A helical tyrosine, ringed by side chains from the antibody's first light-chain loop, was the landmark of an arginine-rich site on a DUF982 domain-containing protein from the Rhizobium/Agrobacterium group. All structures and outcomes described here were computed, and none was measured.

Target sequence: MSGGQKMISSSAREDIVQWRVPVAIRIGYGPIELVQGPAEACRYLADRWPFVGGTYHDLAESRCRAAMYRRASVEEARNIFISAAQEACLLD

Starting antibody Fv: VH: QVQLQQSGAEVMKPGASVKISCKGTGYNVLKRLMEWVKQRPGHGLERIGEIFLKTGYTNYNEKFRGKATFTADKSSKTAYMQLSSLTSEDSAVYYCARQDNYSFAMDYWGQGTSVTVSS VL: DVLMTQTPLSLPVSLGDQASISCRSSQSFVYEDGEEFLEWYLQKPGQSPKLLIYKVSNLFSGVPDRFSGSGSGTDFTLKISRVEAEDLGVYYCFQMPGESSTFGGGTKLEIK

Antibody residues are prefixed H: or L: and numbered sequentially along each chain, while unprefixed residues belong to the target. The landmark was Tyr69, with Arg63, Arg65 and Arg71 nearby. Each variant was compared with the baseline, the best design up to that point.

The first variant, H:Phe104Pro/L:Tyr31Gln, replaced a CDR-H3 ring lying against Arg65, Ala66, Tyr69 and Arg71, and a CDR-L1 tyrosine that packed on Tyr69 and hydrogen-bonded to its backbone. It came out far behind in the prediction, with no reliable binding mode. Losing aromatic surface around Tyr69 may have been responsible, as may the constraint that proline places on a loop.

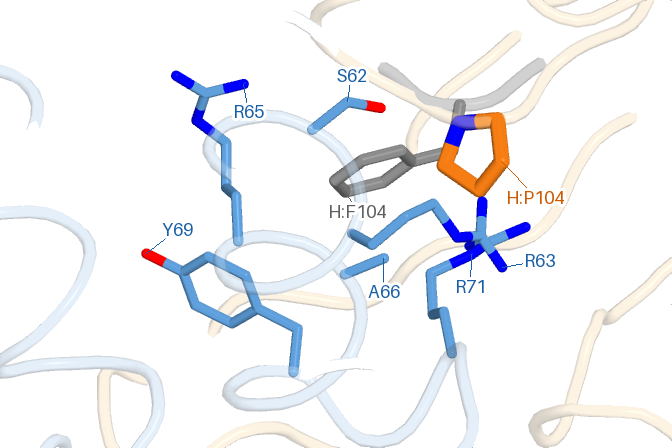
H:Phe104Pro near Arg65, Ala66, Tyr69 and Arg71, with the old side chain gray, the new one orange and target residues blue. These views use one predicted model apiece and draw its polar contacts as dashes; a bond that most other predictions lack is treated as absent in the text.

In H:Tyr57Phe/L:Phe37Tyr, a hydroxyl was removed from the CDR-H2 ring touching Leu59, Arg63, Glu76 and Ile80, and added to the CDR-L1 ring touching Tyr69 and Arg71. The pair was expected to reduce affinity sharply, and the antibody could not be placed with confidence. One ring may have needed its polar tip, or the other lacked room for one.

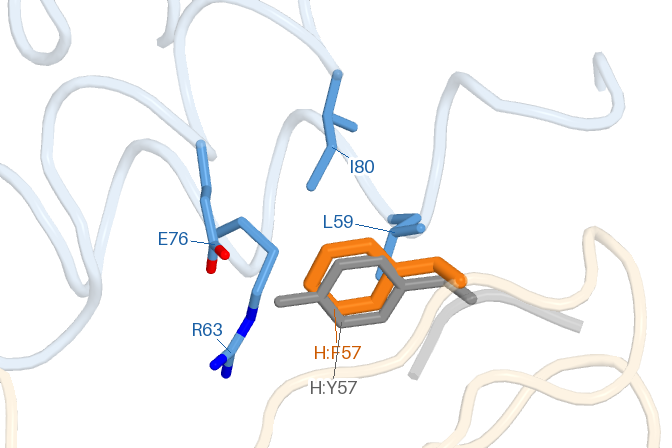
H:Tyr57Phe beside Leu59, Arg63, Glu76 and Ile80.

H:Lys54Phe/H:Phe104Leu/L:Tyr31Asp altered a CDR-H2 lysine salt-bridged to Asp58, together with two rings flanking Tyr69. This variant fell far behind in the prediction and gave no dependable complex. Leucine preserved hydrophobicity but not a flat face, which might have mattered, although the other swaps could equally have been responsible.

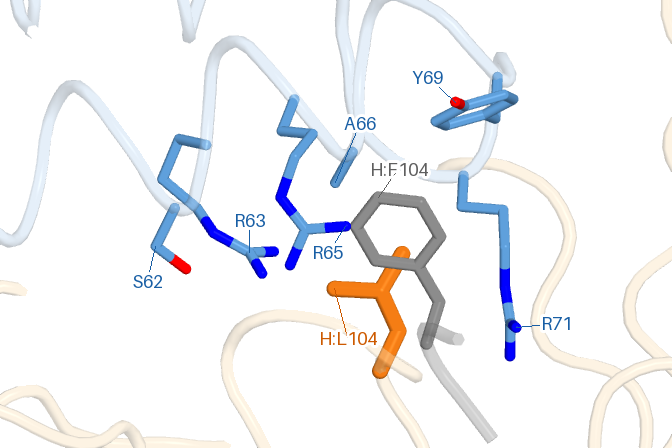
H:Phe104Leu among Arg65, Ala66, Tyr69 and Arg71.

H:Tyr57Leu/H:Tyr102Phe/L:Phe37Leu changed the rings on Leu59 and Arg71, plus a CDR-H3 tyrosine with a backbone hydrogen bond to Arg65. A large reduction in affinity was expected, and the orientation became uncertain. Since a backbone bond need not depend on the side chain, the two leucines were the likelier causes.

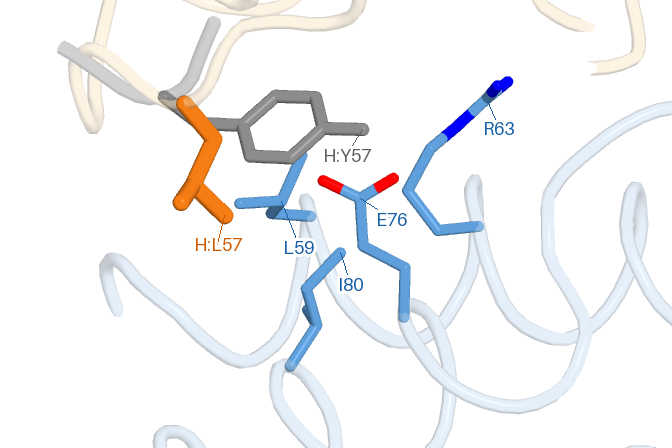
H:Tyr57Leu, overlaid on the earlier design's pose, near Leu59, Arg63, Glu76 and Ile80.

H:Leu33Tyr/L:Glu32Lys enlarged a CDR-H1 leucine resting on Arg63 and reversed a CDR-L1 charge that only grazed Ala12. It came out far behind in the prediction, without a trustworthy pose. Crowding at Arg63 was one possible reason, and added positive charge near a basic site was another.

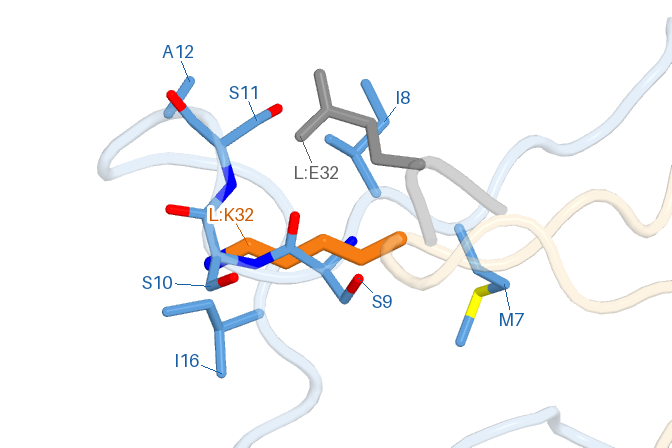
L:Glu32Lys, overlaid on the earlier design's pose, near Ser10, Ser11 and Ala12.

H:Asn101Glu/H:Phe104Glu/L:Tyr31Met replaced a CDR-H3 asparagine that shared a backbone hydrogen bond with Arg65, along with the same two rings beside Tyr69. Affinity was expected to fall steeply, and no convincing complex formed. Acidic groups offered to the arginines apparently could not make up for the lost ring packing.

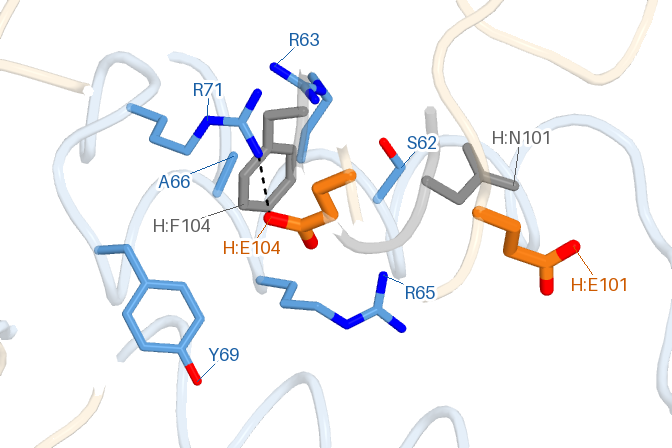
H:Phe104Glu and H:Asn101Glu near Arg63, Arg65, Tyr69 and Arg71.

H:Phe104Tyr/L:Phe37Leu/L:Glu99His changed both phenylalanines touching Tyr69 and Arg71, and a CDR-L3 glutamate lying against Ser73. The prediction put it far behind, with its placement unresolved. Keeping an aromatic ring at H:104 was thus not enough in this combination, though no individual swap could be blamed.

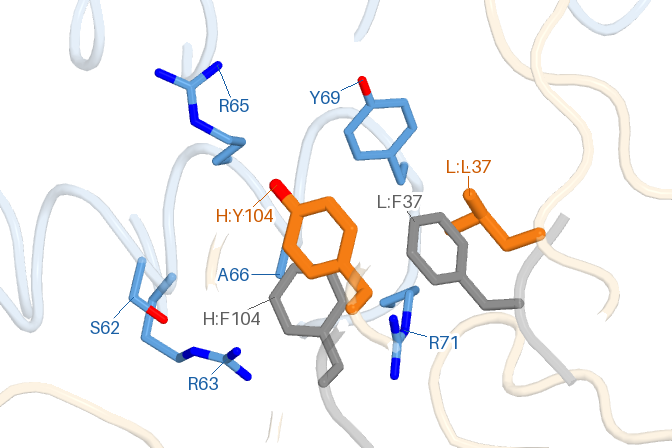
H:Phe104Tyr and L:Phe37Leu around Arg65, Ala66, Tyr69 and Arg71.

H:Asn101Tyr/H:Ser103Asn/L:Glu32Ser involved the asparagine bonded to Arg65 and two residues that merely brushed Arg71 and Ala12, respectively. It came out level with the baseline in the prediction. H:Tyr101 kept the backbone bond, packed on Ser62 and hydrogen-bonded to Glu61, while H:Asn103 had no lasting contact and L:Ser32 grazed Glu14. L:Glu99 now lay near Glu76, and that repulsion may have offset any gain.

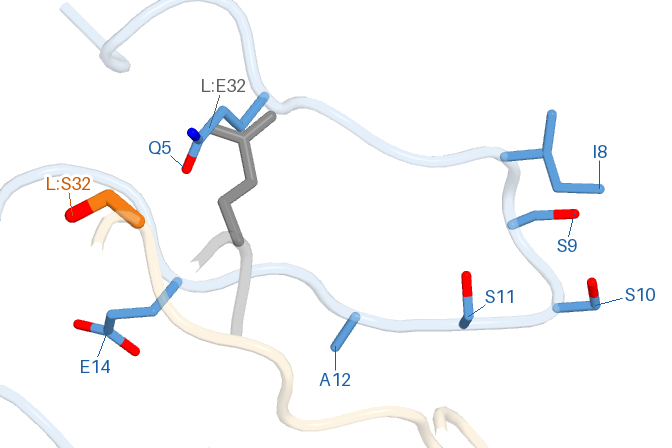
L:Glu32Ser near Ser11, Ala12 and Glu14.

H:Glu50Lys/L:Phe29Asp/L:Glu99Trp reversed a CDR-H2 charge paired with Arg63, and replaced a CDR-L1 ring without a steady partner and the glutamate on Ser73. Affinity was expected to stay about the same. H:Lys50 sat close to the like charge of Arg63, L:Asp29 just reached Tyr69, and L:Trp99 covered Ala72 and Ser73. Either the new packing compensated or the salt bridge had contributed little.

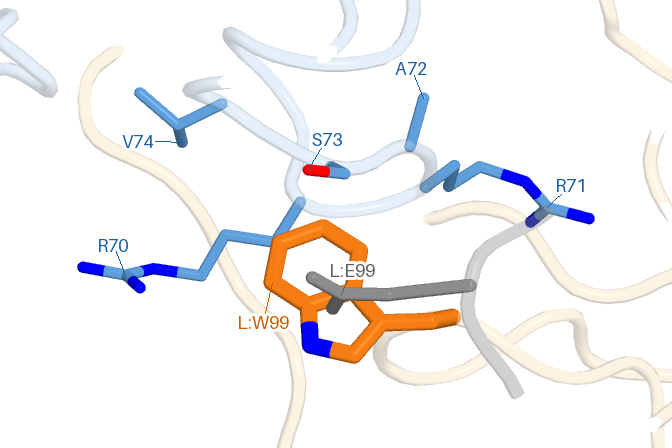
L:Glu99Trp beside Arg71, Ala72 and Ser73.

L:Glu32Ser/L:Gly98Glu/L:Ser101His combined the swap near Ala12 with two in CDR-L3, at a glycine that skimmed Arg71 and Ala72 and a serine with no persistent contact. It was expected to enhance affinity and became the baseline. L:Glu98 packed against Arg70, forming a salt bridge and a backbone-to-backbone hydrogen bond with it. L:His101 only brushed Arg71, L:Ser32 had no steady partner, and L:Glu99 left Ser73. Pairing an acid with Arg70 was the most plausible source of the gain, though it was not tested alone.

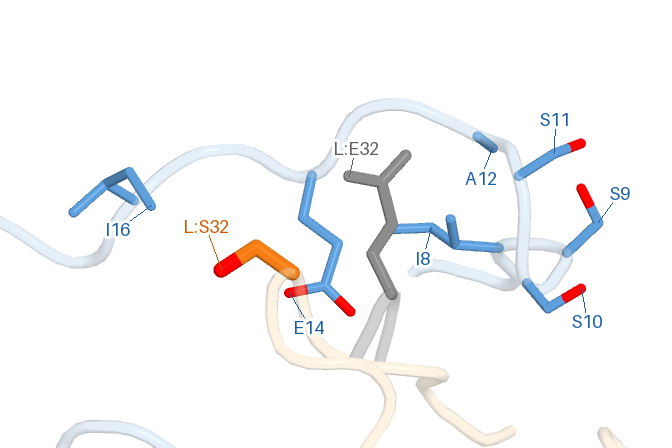
L:Glu32Ser near Ser11, Ala12 and Glu14.

On this baseline, H:Tyr57Phe/L:Ser32Thr/L:Phe37Tyr repeated the hydroxyl exchange and altered the unengaged serine. H:Tyr57 had been packing on Leu59, Glu76 and Ile80 and hydrogen-bonding to Glu76, while L:Phe37 still touched Tyr69 and Arg71. The variant came out far behind in the prediction and lacked a settled pose. Phenylalanine could not supply the bond to Glu76, but an extra hydroxyl at L:37 remained an equally possible cause.

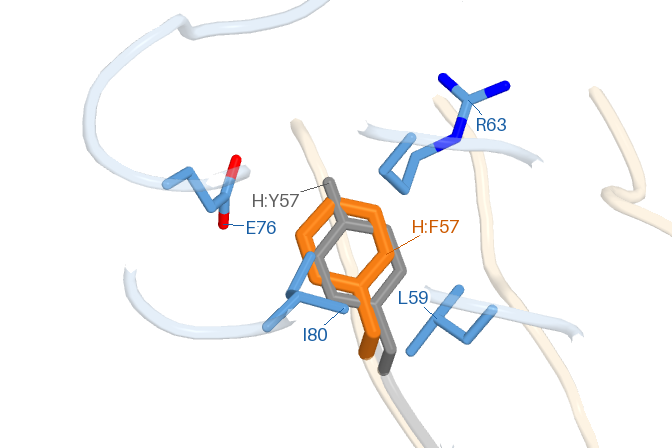
H:Tyr57Phe, overlaid on the earlier design's pose, beside Leu59, Glu76 and Ile80.

L:Tyr31His/L:Glu99Asn replaced the tyrosine that packed on Tyr69 and bonded to its backbone, and neutralized the now unpartnered glutamate. The pair came out ahead in the prediction and was carried forward. L:His31 lost the hydrogen bond but lay against both Met68 and Tyr69, whereas L:Asn99 made no stable contact. L:Phe37 gained a backbone hydrogen bond with Arg71, and L:Glu98 reached Ser73. Unlike the glutamine, aspartate and methionine tried earlier, histidine retained a ring, and its smaller size may have let the loops settle closer.

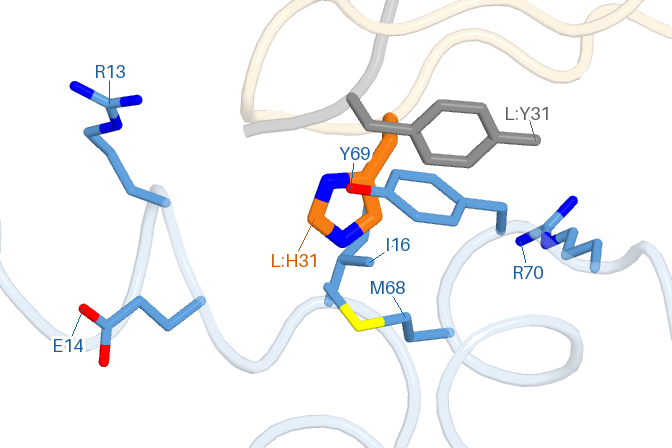
L:Tyr31His next to Met68, Tyr69 and Arg70.

H:Lys54Gly/H:Ser103Asp/L:Asp33Asn removed the lysine that touched Thr55 and paired with Asp58, acidified the serine skimming Arg71, and neutralized a CDR-L1 aspartate that packed on and hydrogen-bonded to Tyr69. These swaps were expected to enhance affinity, and all three entered the baseline. H:Gly54 barely reached Thr55, H:Asp103 grazed Arg65, and L:Asn33 kept only the hydrogen bond. H:Phe104 and L:Phe37 lost backbone bonds with Arg71. The contacts did not explain the gain, although a more negative heavy chain may have suited the arginines.

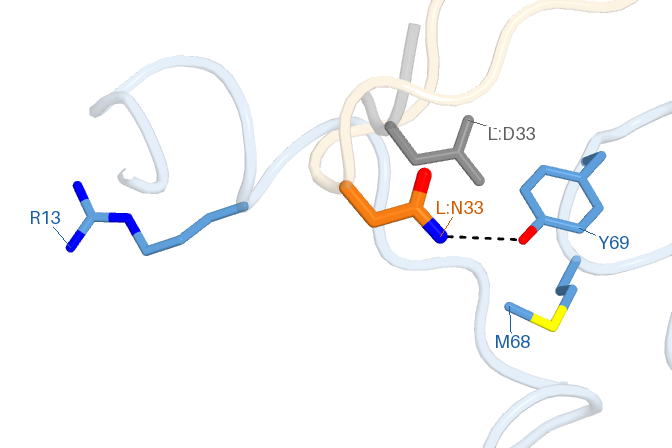
L:Asp33Asn near Arg13, Met68 and Tyr69.

H:Thr55Val/L:His31Tyr replaced a CDR-H2 threonine lying on the target's Thr55, Tyr56 and Leu59, and restored tyrosine against Met68 and Tyr69. It came out behind in the prediction and was set aside. H:Val55 no longer reached Leu59, and L:Tyr31 touched the same residues as histidine had. L:Glu35 gained a hydrogen bond to Tyr69, but L:Phe29 lost its packing on Arg70. The lost packing may have accounted for the decline, which could not be assigned to either swap.

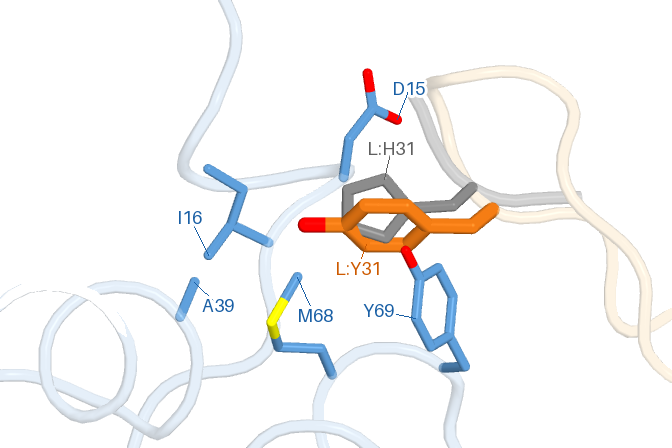
L:His31Tyr beside Met68 and Tyr69.

H:Leu33Asp/H:Tyr57Gln/H:Phe104Val changed the leucine on Arg63, the tyrosine on Leu59, Glu76 and Ile80, and the phenylalanine on Arg65, Ala66 and Arg71. It was expected to reduce affinity greatly, and no credible pose remained. Smaller or more polar side chains probably left too little nonpolar surface against the target.

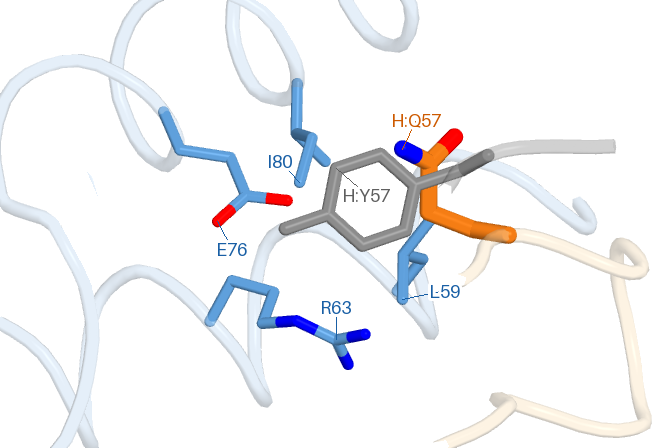
H:Tyr57Gln near Leu59, Arg63, Glu76 and Ile80.

The best design overall therefore carried H:Lys54Gly/H:Ser103Asp and L:Tyr31His/L:Glu32Ser/L:Asp33Asn/L:Gly98Glu/L:Glu99Asn/L:Ser101His. It came out far ahead of the starting antibody in the prediction, with a confidently modelled interface.

Final sequence: VH: QVQLQQSGAEVMKPGASVKISCKGTGYNVLKRLMEWVKQRPGHGLERIGEIFLGTGYTNYNEKFRGKATFTADKSSKTAYMQLSSLTSEDSAVYYCARQDNYDFAMDYWGQGTSVTVSS VL: DVLMTQTPLSLPVSLGDQASISCRSSQSFVHSNGEEFLEWYLQKPGQSPKLLIYKVSNLFSGVPDRFSGSGSGTDFTLKISRVEAEDLGVYYCFQMPENSHTFGGGTKLEIK

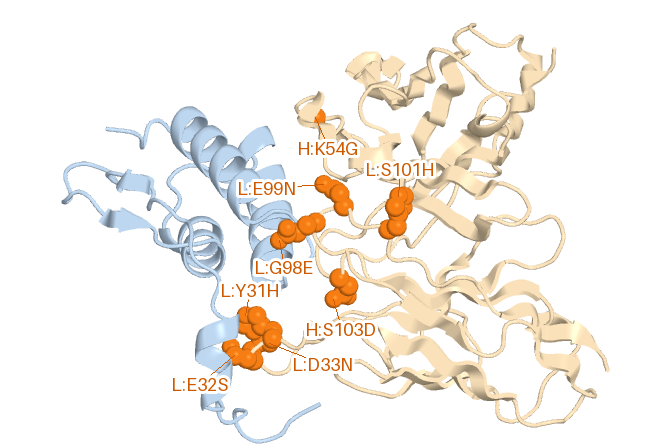
The whole final complex, with the target pale blue, the antibody pale orange and side chains that differ from the start as orange spheres.

The predictions favored an aromatic core: H:Tyr57 over Leu59, Glu76 and Ile80, H:Phe104 against Arg65, Ala66 and Arg71, and L:Phe37 against Tyr69 and Arg71, supported by H:Leu33 on Arg63. Every variant that altered one of these fell far behind, although always with other swaps present. H:Phe52 and H:Thr55 added packing on Leu59. Around Tyr69, the preferred design offered a compact ring at L:31 and a neutral hydrogen-bonding group at L:33, while L:Phe29 covered Arg70 and L:Ser32 shared a backbone hydrogen bond with Asp15.

Polar anchors in the final model included H:Lys31 with Asp58, H:Glu50 and H:Gln99 with Arg63, H:Tyr102 with Arg65 through a backbone bond, and L:Glu39 with Arg71. Not every salt bridge appeared essential, since those of H:Glu50 and H:Lys54 were each lost in a variant with no net predicted cost. An acid at L:98 accompanied a gain, but its bridge to Arg70 was not among the final contacts. Overall, the predictions favored small, polar or acidic swaps at the rim of the interface, and argued against shrinking the core rings, making them polar or moving their hydroxyls.